# Side-chain replacements in a minibinder against a MarR family regulator

The starting design was a 74-residue helical minibinder directed at a MarR family transcriptional regulator from Eubacteriales.

Target sequence: MGTKNYISRGVSMIYRQGNRFCDRKLAEYHIGSGQNYFLTCIYEHQGINMYELAQLGHFDKGTVTKGIQKLEEQGYIRMQADEADKRIRHLYTTEKAAPILERLYEIRREWNQILTEGLTAEESAQAEQLISKMAENAWKCMNERESD

Starting binder sequence: SDVDENDVMLLQVSIYYKLSEADKRAVMRHRKAVREARAIVLSGELGPAGRRGYQQALREFQRYLLRKRRELAQ

The predicted pose of the binder on its target:
């Protein structure tokens, strides 16, 4: 038999330590890791509606509604009714969110530097592609196996 | 040399809320182009050419943002 495969354990460790790193850096903003995802997703897709956000992040409707409601209460996002169909609401990040967004992208850059310490530029590029392929495999297994 | 997408995002955050609605829409078009180019890189289909395309999209977006920042400073 071959050697043990520790890929999934390594991914899990990186994820947990990444969350701790992010939480430490964002403590002053009182925003949880789930909300970080919604906030950056809306920032990167200004005008996204709640259905699209749920689909993009693979969250159920209740989870998206609760997270979005909290972000709105904190003033980090606003909702705007669609001009043609008032039941559709478009999500936008507000200027109040700019400092936390700045910190989030700084944190992402810092964490990427930590994760790639001791790797060459070529090794880092290869790692990114390999991890992306594994993420795609996992997503397809859970989301695209309709013929099964 | 290569542009770091996180540095471009920091530049975007620094000016985004000062932009006109038309310029905000242009930012979203640049965002889309970068996302599409990154997907090609991560797929591996085009090898080094994919990485060059991604860097080109980032440089174009960065140049756009730097130009807008200069206009806002005037």
């Amino acid at each position: 038999m071959g050697t043990k495969n520790y890929i999934s354990r390594g991914v899990s460790m990186i994820y947990r330590q990444g969350n701790r790193f992010c939480d430490r850096k964002l403590a002053e903003y009182h925003i949880g890791s789930g909300q970080n995802y919604f906030l950056t997703c809306i920032y990167e897709h200004q005008g996204i509606n709640m259905y699209e956000l749920a689909q993009l992040g693979h969250f159920d409707k209740g989870t998206v509604t609760k997270g979005i409601q909290k972000l709105e209460e904190q003033g980090y996002i606003r909702m705007q009714a669609d001009e043609a169909d008032k039941r559709i609401r478009h999500l936008y990040t507000t200027e109040k969110a700019a400092p936390i967004l700045e910190r989030l992208y700084e944190i992402r850059r810092e964490w990427n530097q930590i994760l790639t310490e001791g790797l060459t530029a070529e090794e880092s590029a290869q790692a990114e592609q390999l991890i992306s392929k594994m993420a795609e495999n996992a997503w397809k297994c859970m989301n695209e196996r309709e013929s099964d | 040399s290569d542009v770091d997408e996180n540095d471009v995002m920091l530049l975007q955050v620094s000016i985004y809320y000062k932009l006109s609605e038309a310029d905000k829409r242009a930012v979203m078009r640049h965002r889309k182009a970068v996302r599409e180019a990154r997907a090609i890189v991560l797929s591996g289909e085009l090898g080094p050419a994919g990485r060059r395309g991604y860097q080109q999209a980032l440089r174009e977006f960065q140049r756009y943002l730097l130009r807008k920042r200069r206009e806002l400073a005037q």

The binder's first helix supplied most of the interface. Its Asn6, Asp7, Leu10 and Val13 lay along the target helix spanning Glu95 to Arg109, while its Met9, Gln12, Val13 and Tyr16 gathered around target Tyr43. Binder Tyr17 reached the target segment from Thr93 to Ala98. From the second helix, Met28, Arg31 and Arg35 met target Glu44 to Gln46, and Val41 and Leu42 met target Glu128, Gln129 and Ser132.

All structures and binding outcomes described here were predicted computationally, and none was measured. Each candidate was made from, and compared with, the best design so far, termed the incumbent.

## 1. Tyrosine in place of Met28

Met28, on the binder's second helix, rested against target His45 and Gln46. With tyrosine there, the candidate underperformed in silico and was set aside. The ring only grazed Gln46, although binder Asn6 gained a hydrogen bond to target Arg108. A bulky, rigid ring may have suited this target loop less well than a flexible chain.

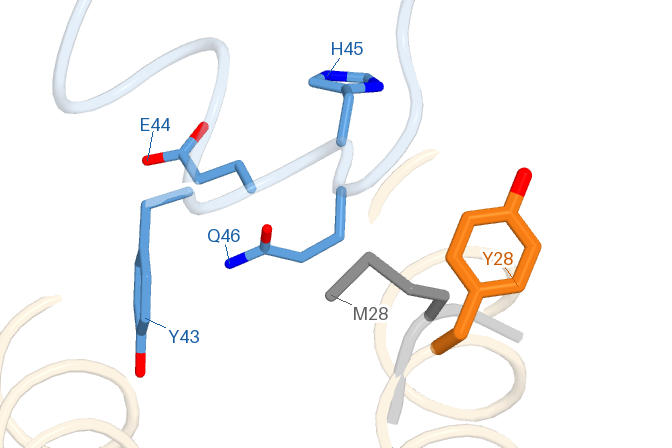
Tyrosine in place of binder Met28 near target Tyr43 to Gln46, with the old side chain gray, the new one orange and target residues blue. The close-ups each come from a single predicted structure, whose polar contacts are dashed; some don't hold up in repeat predictions, and the text doesn't count them.

## 2. Proline in place of Arg31

Binder Arg31 formed a salt bridge from the second helix to target Glu44. Proline brought a large predicted loss, and the incumbent stood. The candidate could not be placed reliably on the target. Proline lacks the amide hydrogen needed for helical hydrogen bonding, so a disturbed helix was a likelier cause than the missing charge.

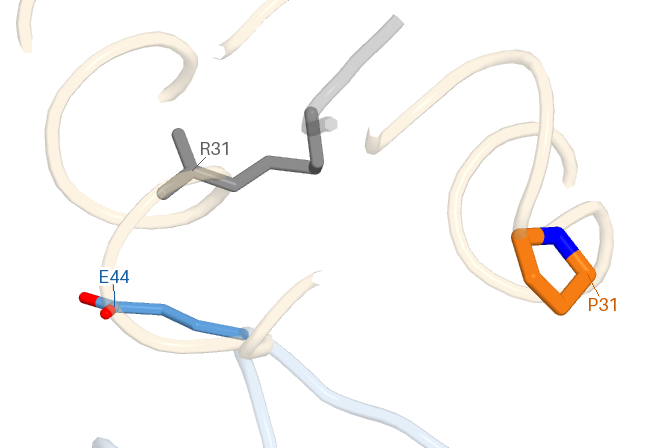
Proline in place of binder Arg31, overlaid on the earlier design's pose beside target Glu44.

## 3. Serine in place of Gln12

Gln12, on the binder's first helix, lay against target Tyr43 and hydrogen-bonded to it. The serine candidate outperformed the starting design in silico and became the incumbent. Ser12 hydrogen-bonded to Tyr43 through both backbone and side chain, while binder Tyr17 lost its packing with target Tyr43, as did binder Met28 with target His45. A small polar residue probably let the helix settle more comfortably beside the target tyrosine.

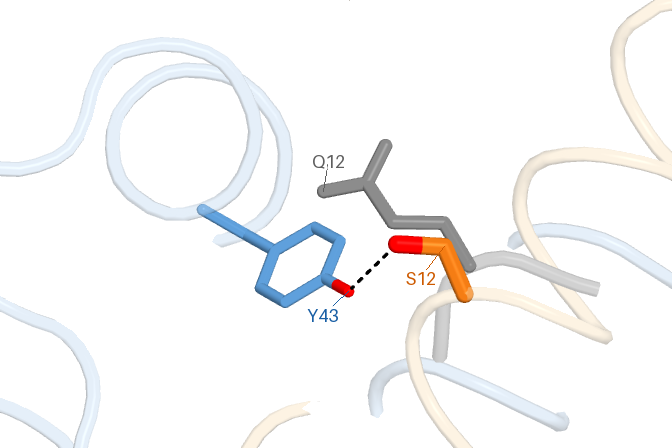
Serine in place of binder Gln12, beside target Tyr43.

## 4. Arginine in place of Tyr17

Binder Tyr17 covered target Thr93, Thr94, Glu95 and Ala98, with hydrogen bonds to Thr93 and the Thr94 backbone. The predicted effect of arginine was strongly negative, so tyrosine stayed. Arg17 touched only Glu95 and formed no salt bridge with it. A slender, charged chain apparently could not replace the broad surface of a ring.

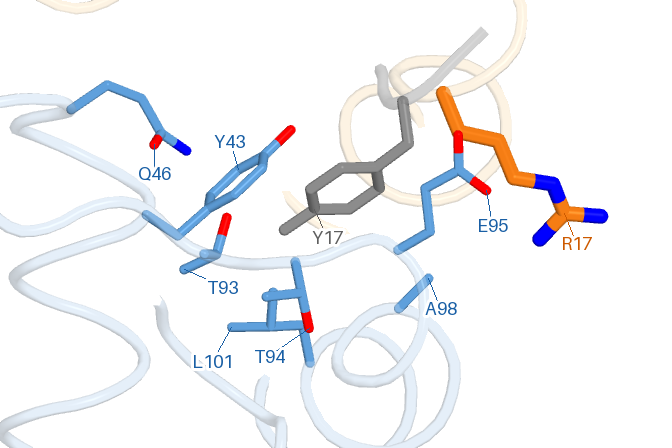
Arginine in place of binder Tyr17, with target Thr93, Thr94, Glu95 and Ala98.

## 5. Serine in place of Arg35

On the binder's second helix, Arg35 hydrogen-bonded to the backbone of target Glu44 and to target His45, against which it also leaned. Serine left predicted binding about the same and was not adopted. Ser35 made no persistent contact with the target, suggesting that the arginine's interactions had added little net benefit.

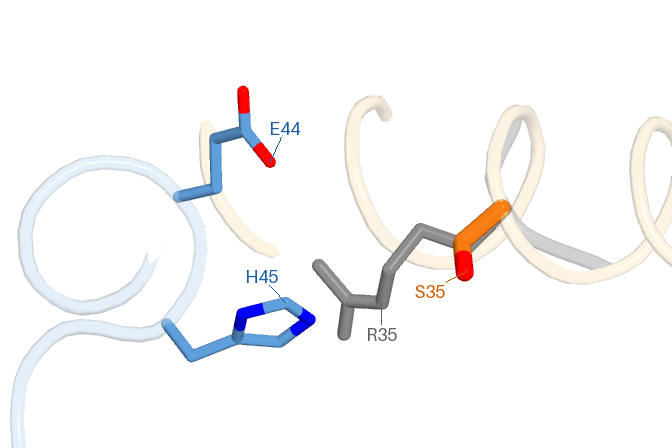
Serine in place of binder Arg35, near target Glu44 and His45.

## 6. Tyrosine in place of Arg35

The same binder arginine, with its contacts to target Glu44 and His45, was next exchanged for an aromatic residue. This candidate roughly matched the incumbent in silico and did not displace it. Tyr35 lay against target His45 and Leu56 without the former hydrogen bonds. The position seemed tolerant of very different sizes and chemistries.

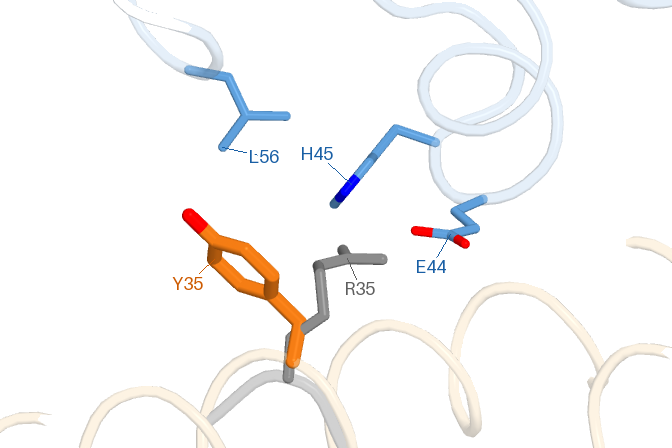
Tyrosine in place of binder Arg35, with target Glu44, His45 and Leu56.

## 7. Lysine in place of Met28

In the incumbent, binder Met28 touched only target Gln46. Lysine produced no clear predicted gain or loss, and methionine was kept. Lys28 scarcely reached Gln46. Because this contact could fade at no evident cost, the earlier result with tyrosine more plausibly reflected the ring's shape or bulk.

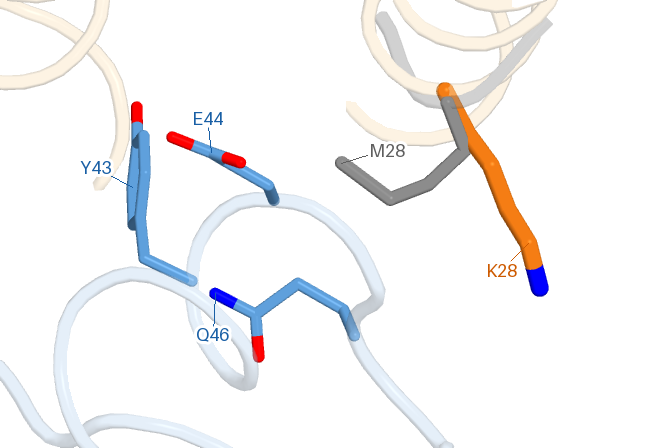
Lysine in place of binder Met28, near target Tyr43, Glu44 and Gln46.

## 8. Arginine in place of Asn6

Asn6, early in the binder's first helix, sat against target Tyr105, Arg108 and Arg109. The arginine candidate underperformed by a wide margin in silico and was dropped. Arg6 contacted target Arg109 and Asn112 instead. Elsewhere, binder Val13 lost contact with target Ala98, and binder Leu42 gained contact with target Gln129. A long cationic chain was probably repelled by the target's arginines and may have shifted the helix.

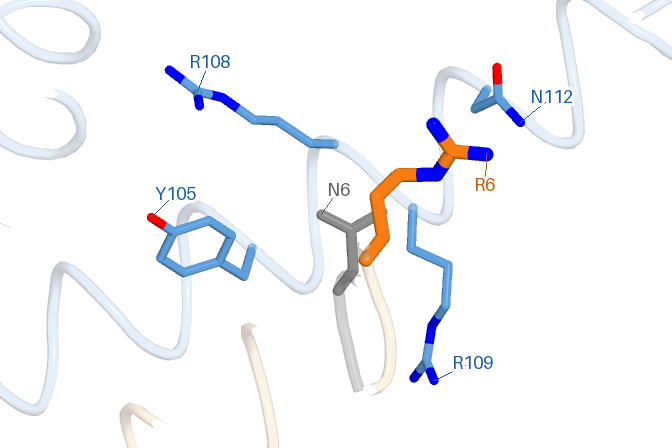
Arginine in place of binder Asn6, with target Tyr105, Arg108, Arg109 and Asn112.

## 9. Leucine in place of Ser12

Binder Ser12 engaged target Tyr43 through backbone and side-chain hydrogen bonds. Leucine gave a predicted loss, so serine remained. Leu12 rested on Tyr43 without those bonds, and binder Asn6 lost its packing against target Arg108. Together with the glutamine comparison, this suggested a preference for a residue that was both small and polar.

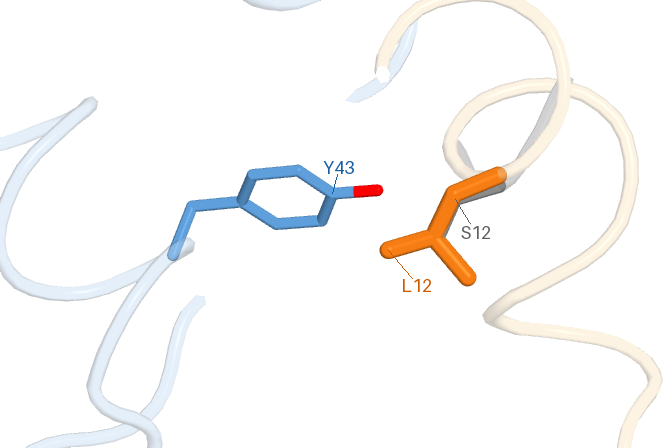
Leucine in place of binder Ser12, beside target Tyr43.

## 10. Methionine in place of Tyr17

This replacement removed the binder ring that spanned target Thr93, Thr94, Glu95 and Ala98 and hydrogen-bonded to the threonines. A large predicted loss followed, leaving the incumbent unchanged. Like arginine, methionine retained contact only with Glu95. Hydrophobic character alone appeared insufficient to occupy this patch.

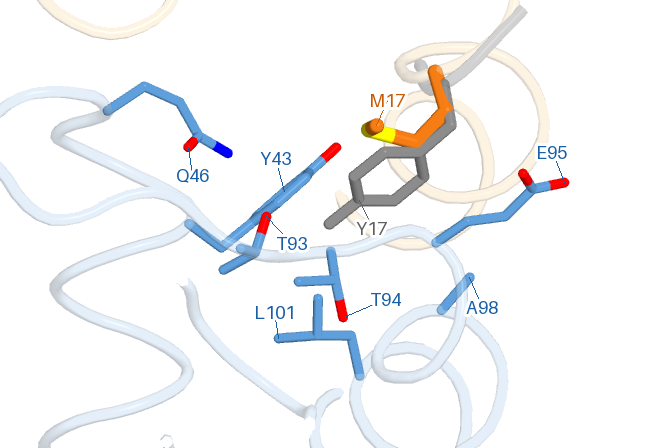
Methionine in place of binder Tyr17, with target Thr93 to Glu95 and Ala98.

## 11. Tryptophan in place of Tyr17

Binder Tyr17, hydrogen-bonded to target Thr93 and Thr94, was here exchanged for a larger aromatic residue. The predicted effect was about neutral, and tyrosine was retained. Trp17 lacked the hydrogen bonds but covered target Thr93, Thr94, Glu95 and Ala98, and also reached Tyr43. Broad aromatic packing therefore seemed the main requirement, with the added surface perhaps offsetting the lost bonds.

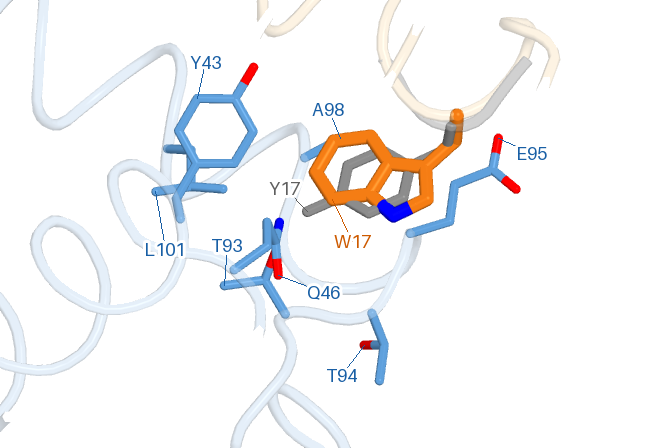
Tryptophan in place of binder Tyr17, with target Tyr43, Thr93 to Glu95 and Ala98.

## 12. Glutamate in place of Asn6

An acidic residue replaced binder Asn6, the neighbor of target Tyr105, Arg108 and Arg109. In silico the candidate was roughly level with the incumbent, which stayed. Glu6 lay against the arginines without a salt bridge and no longer touched Tyr105. Negative charge appeared acceptable here, although complementary charge alone conferred no advantage.

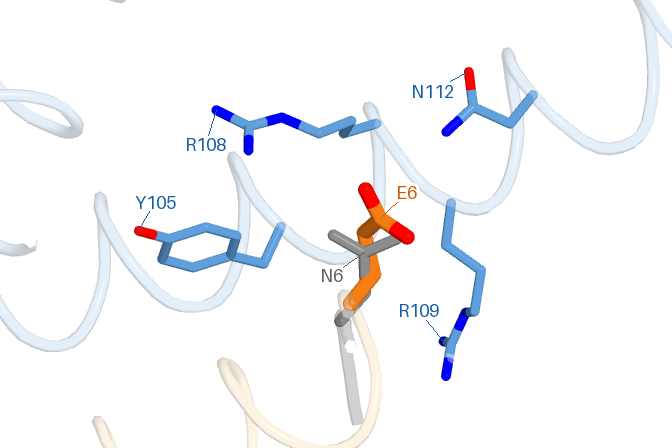
Glutamate in place of binder Asn6, near target Tyr105, Arg108 and Arg109.

## 13. Serine in place of Arg31

In the incumbent, binder Arg31 lay against target Tyr43 and Glu44 and hydrogen-bonded to the backbone and side chain of Tyr43. Serine yielded a predicted gain and was carried forward alongside Ser12. Ser31 merely brushed Glu44, so the contacts did not explain the improvement. One possibility was that the long arginine had crowded the site or cost more to immobilize and desolvate than its bonds returned.

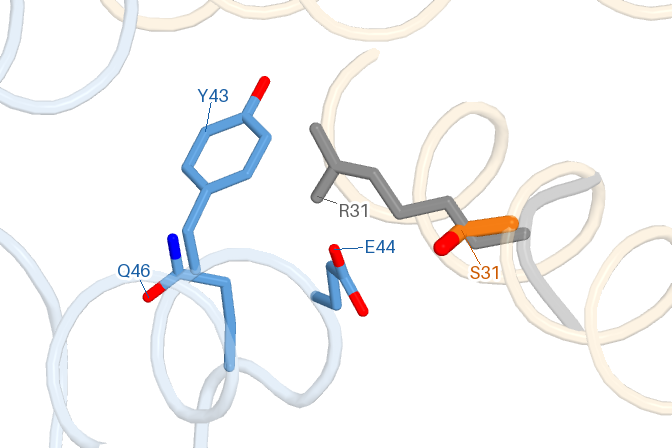
Serine in place of binder Arg31, near target Tyr43, Glu44 and Gln46.

## 14. Aspartate in place of Asn6

Binder Asn6 now hydrogen-bonded to target Arg108 while nestling against Tyr105, Arg108 and Arg109. Predicted binding changed little with aspartate, and the replacement was not kept. Asp6 preserved the packing, formed a salt bridge with Arg108 and hydrogen-bonded to the Arg109 backbone. The cost of stripping water from a carboxylate may have balanced these interactions.

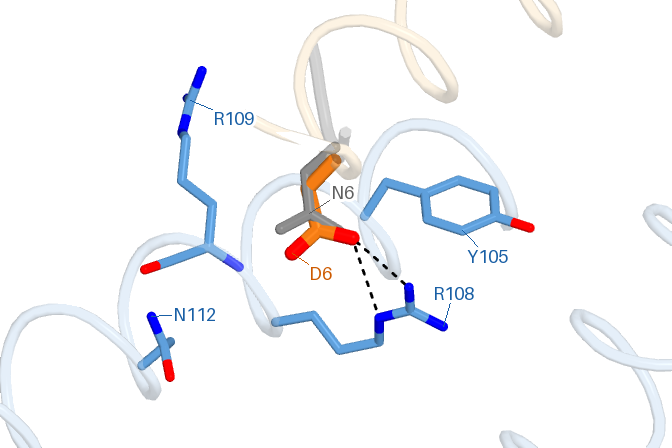
Aspartate in place of binder Asn6, with target Tyr105, Arg108 and Arg109.

## 15. Glutamine in place of Asp7

Asp7, on the binder's first helix, formed a salt bridge with target Arg109. The glutamine candidate performed about as well in silico, and aspartate stayed. Gln7 still touched Arg109, which gained a salt bridge with binder Asp4, while binder Asn6 lost its hydrogen bond to target Arg108. The nearby aspartate may have compensated for the removed charge.

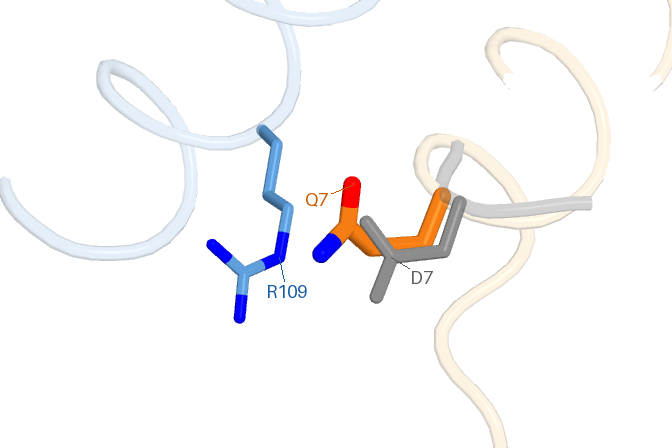
Glutamine in place of binder Asp7, beside target Arg109.

## 16. Arginine in place of Leu10

Binder Leu10 lay among target Glu102, Tyr105 and Glu106. The predicted effect of arginine was positive, and this candidate became the incumbent. Arg10 formed salt bridges with Glu102 and Glu106 while still packing against them. It gave up the Tyr105 contact, and binder Ser12 lost packing with target Tyr43. The glutamates, a helical turn apart, probably favored a cationic partner over a hydrocarbon.

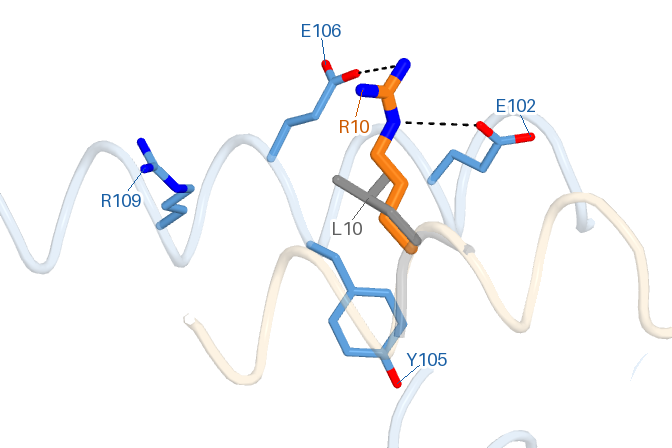
Arginine in place of binder Leu10, with target Glu102, Tyr105, Glu106 and Arg109.

## 17. Glutamine in place of Met28

Binder Met28 still rested on target Gln46. Glutamine made no appreciable difference in silico, so the incumbent was retained. Gln28 kept that contact and added a hydrogen bond to the Gln46 backbone, while binder Asn6 lost its bond to target Arg108. These changes may have canceled, or the position may simply have accepted flexible chains of varied polarity.

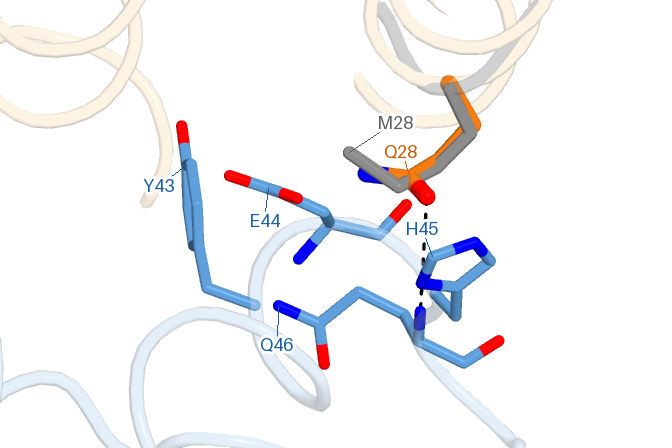
Glutamine in place of binder Met28, near target Tyr43 to Gln46.

## The final design and the target's preferences

The best design was candidate 16, which carried arginine in place of Leu10, serine in place of Gln12 and serine in place of Arg31. It far outperformed the starting design in silico, and its interface was predicted with confidence.

Final binder sequence: SDVDENDVMRLSVSIYYKLSEADKRAVMRHSKAVREARAIVLSGELGPAGRRGYQQALREFQRYLLRKRRELAQ

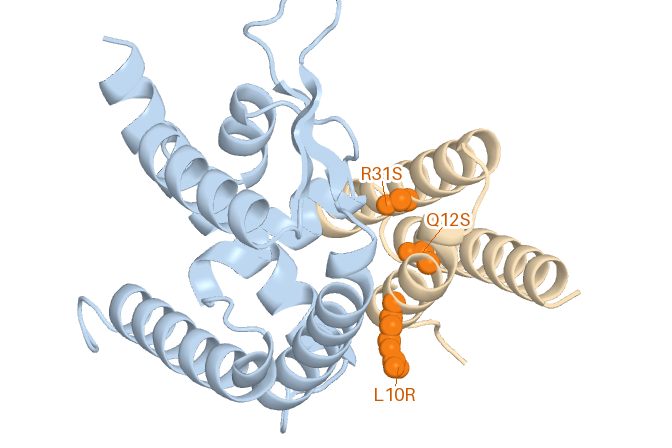
The final complex, with the target pale blue, the binder pale orange and the side chains that differ from the start shown as orange spheres.

The predictions favored an interface carried by the binder's first helix. Position 17 needed a broad aromatic side chain, tyrosine or tryptophan, over target Thr93 to Ala98. Position 12 did best with a small, hydrogen-bonding serine beside target Tyr43, and position 10 with arginine facing target Glu102 and Glu106. Next to target Arg108 and Arg109, binder position 6 accepted asparagine or an acidic residue, and position 7 aspartate or glutamine. Binder Met9, Val13 and Tyr16 packed around target Tyr43 but were never varied, so their preferences remained untested.

The second helix was less demanding where it was varied. Serine was preferred at position 31, position 35 accepted arginine, serine or tyrosine, and position 28 accepted flexible chains. The predictions disfavored binders with arginine at position 6, larger residues at 12, non-aromatic chains at 17, a tyrosine ring at 28 or proline within the helix at 31.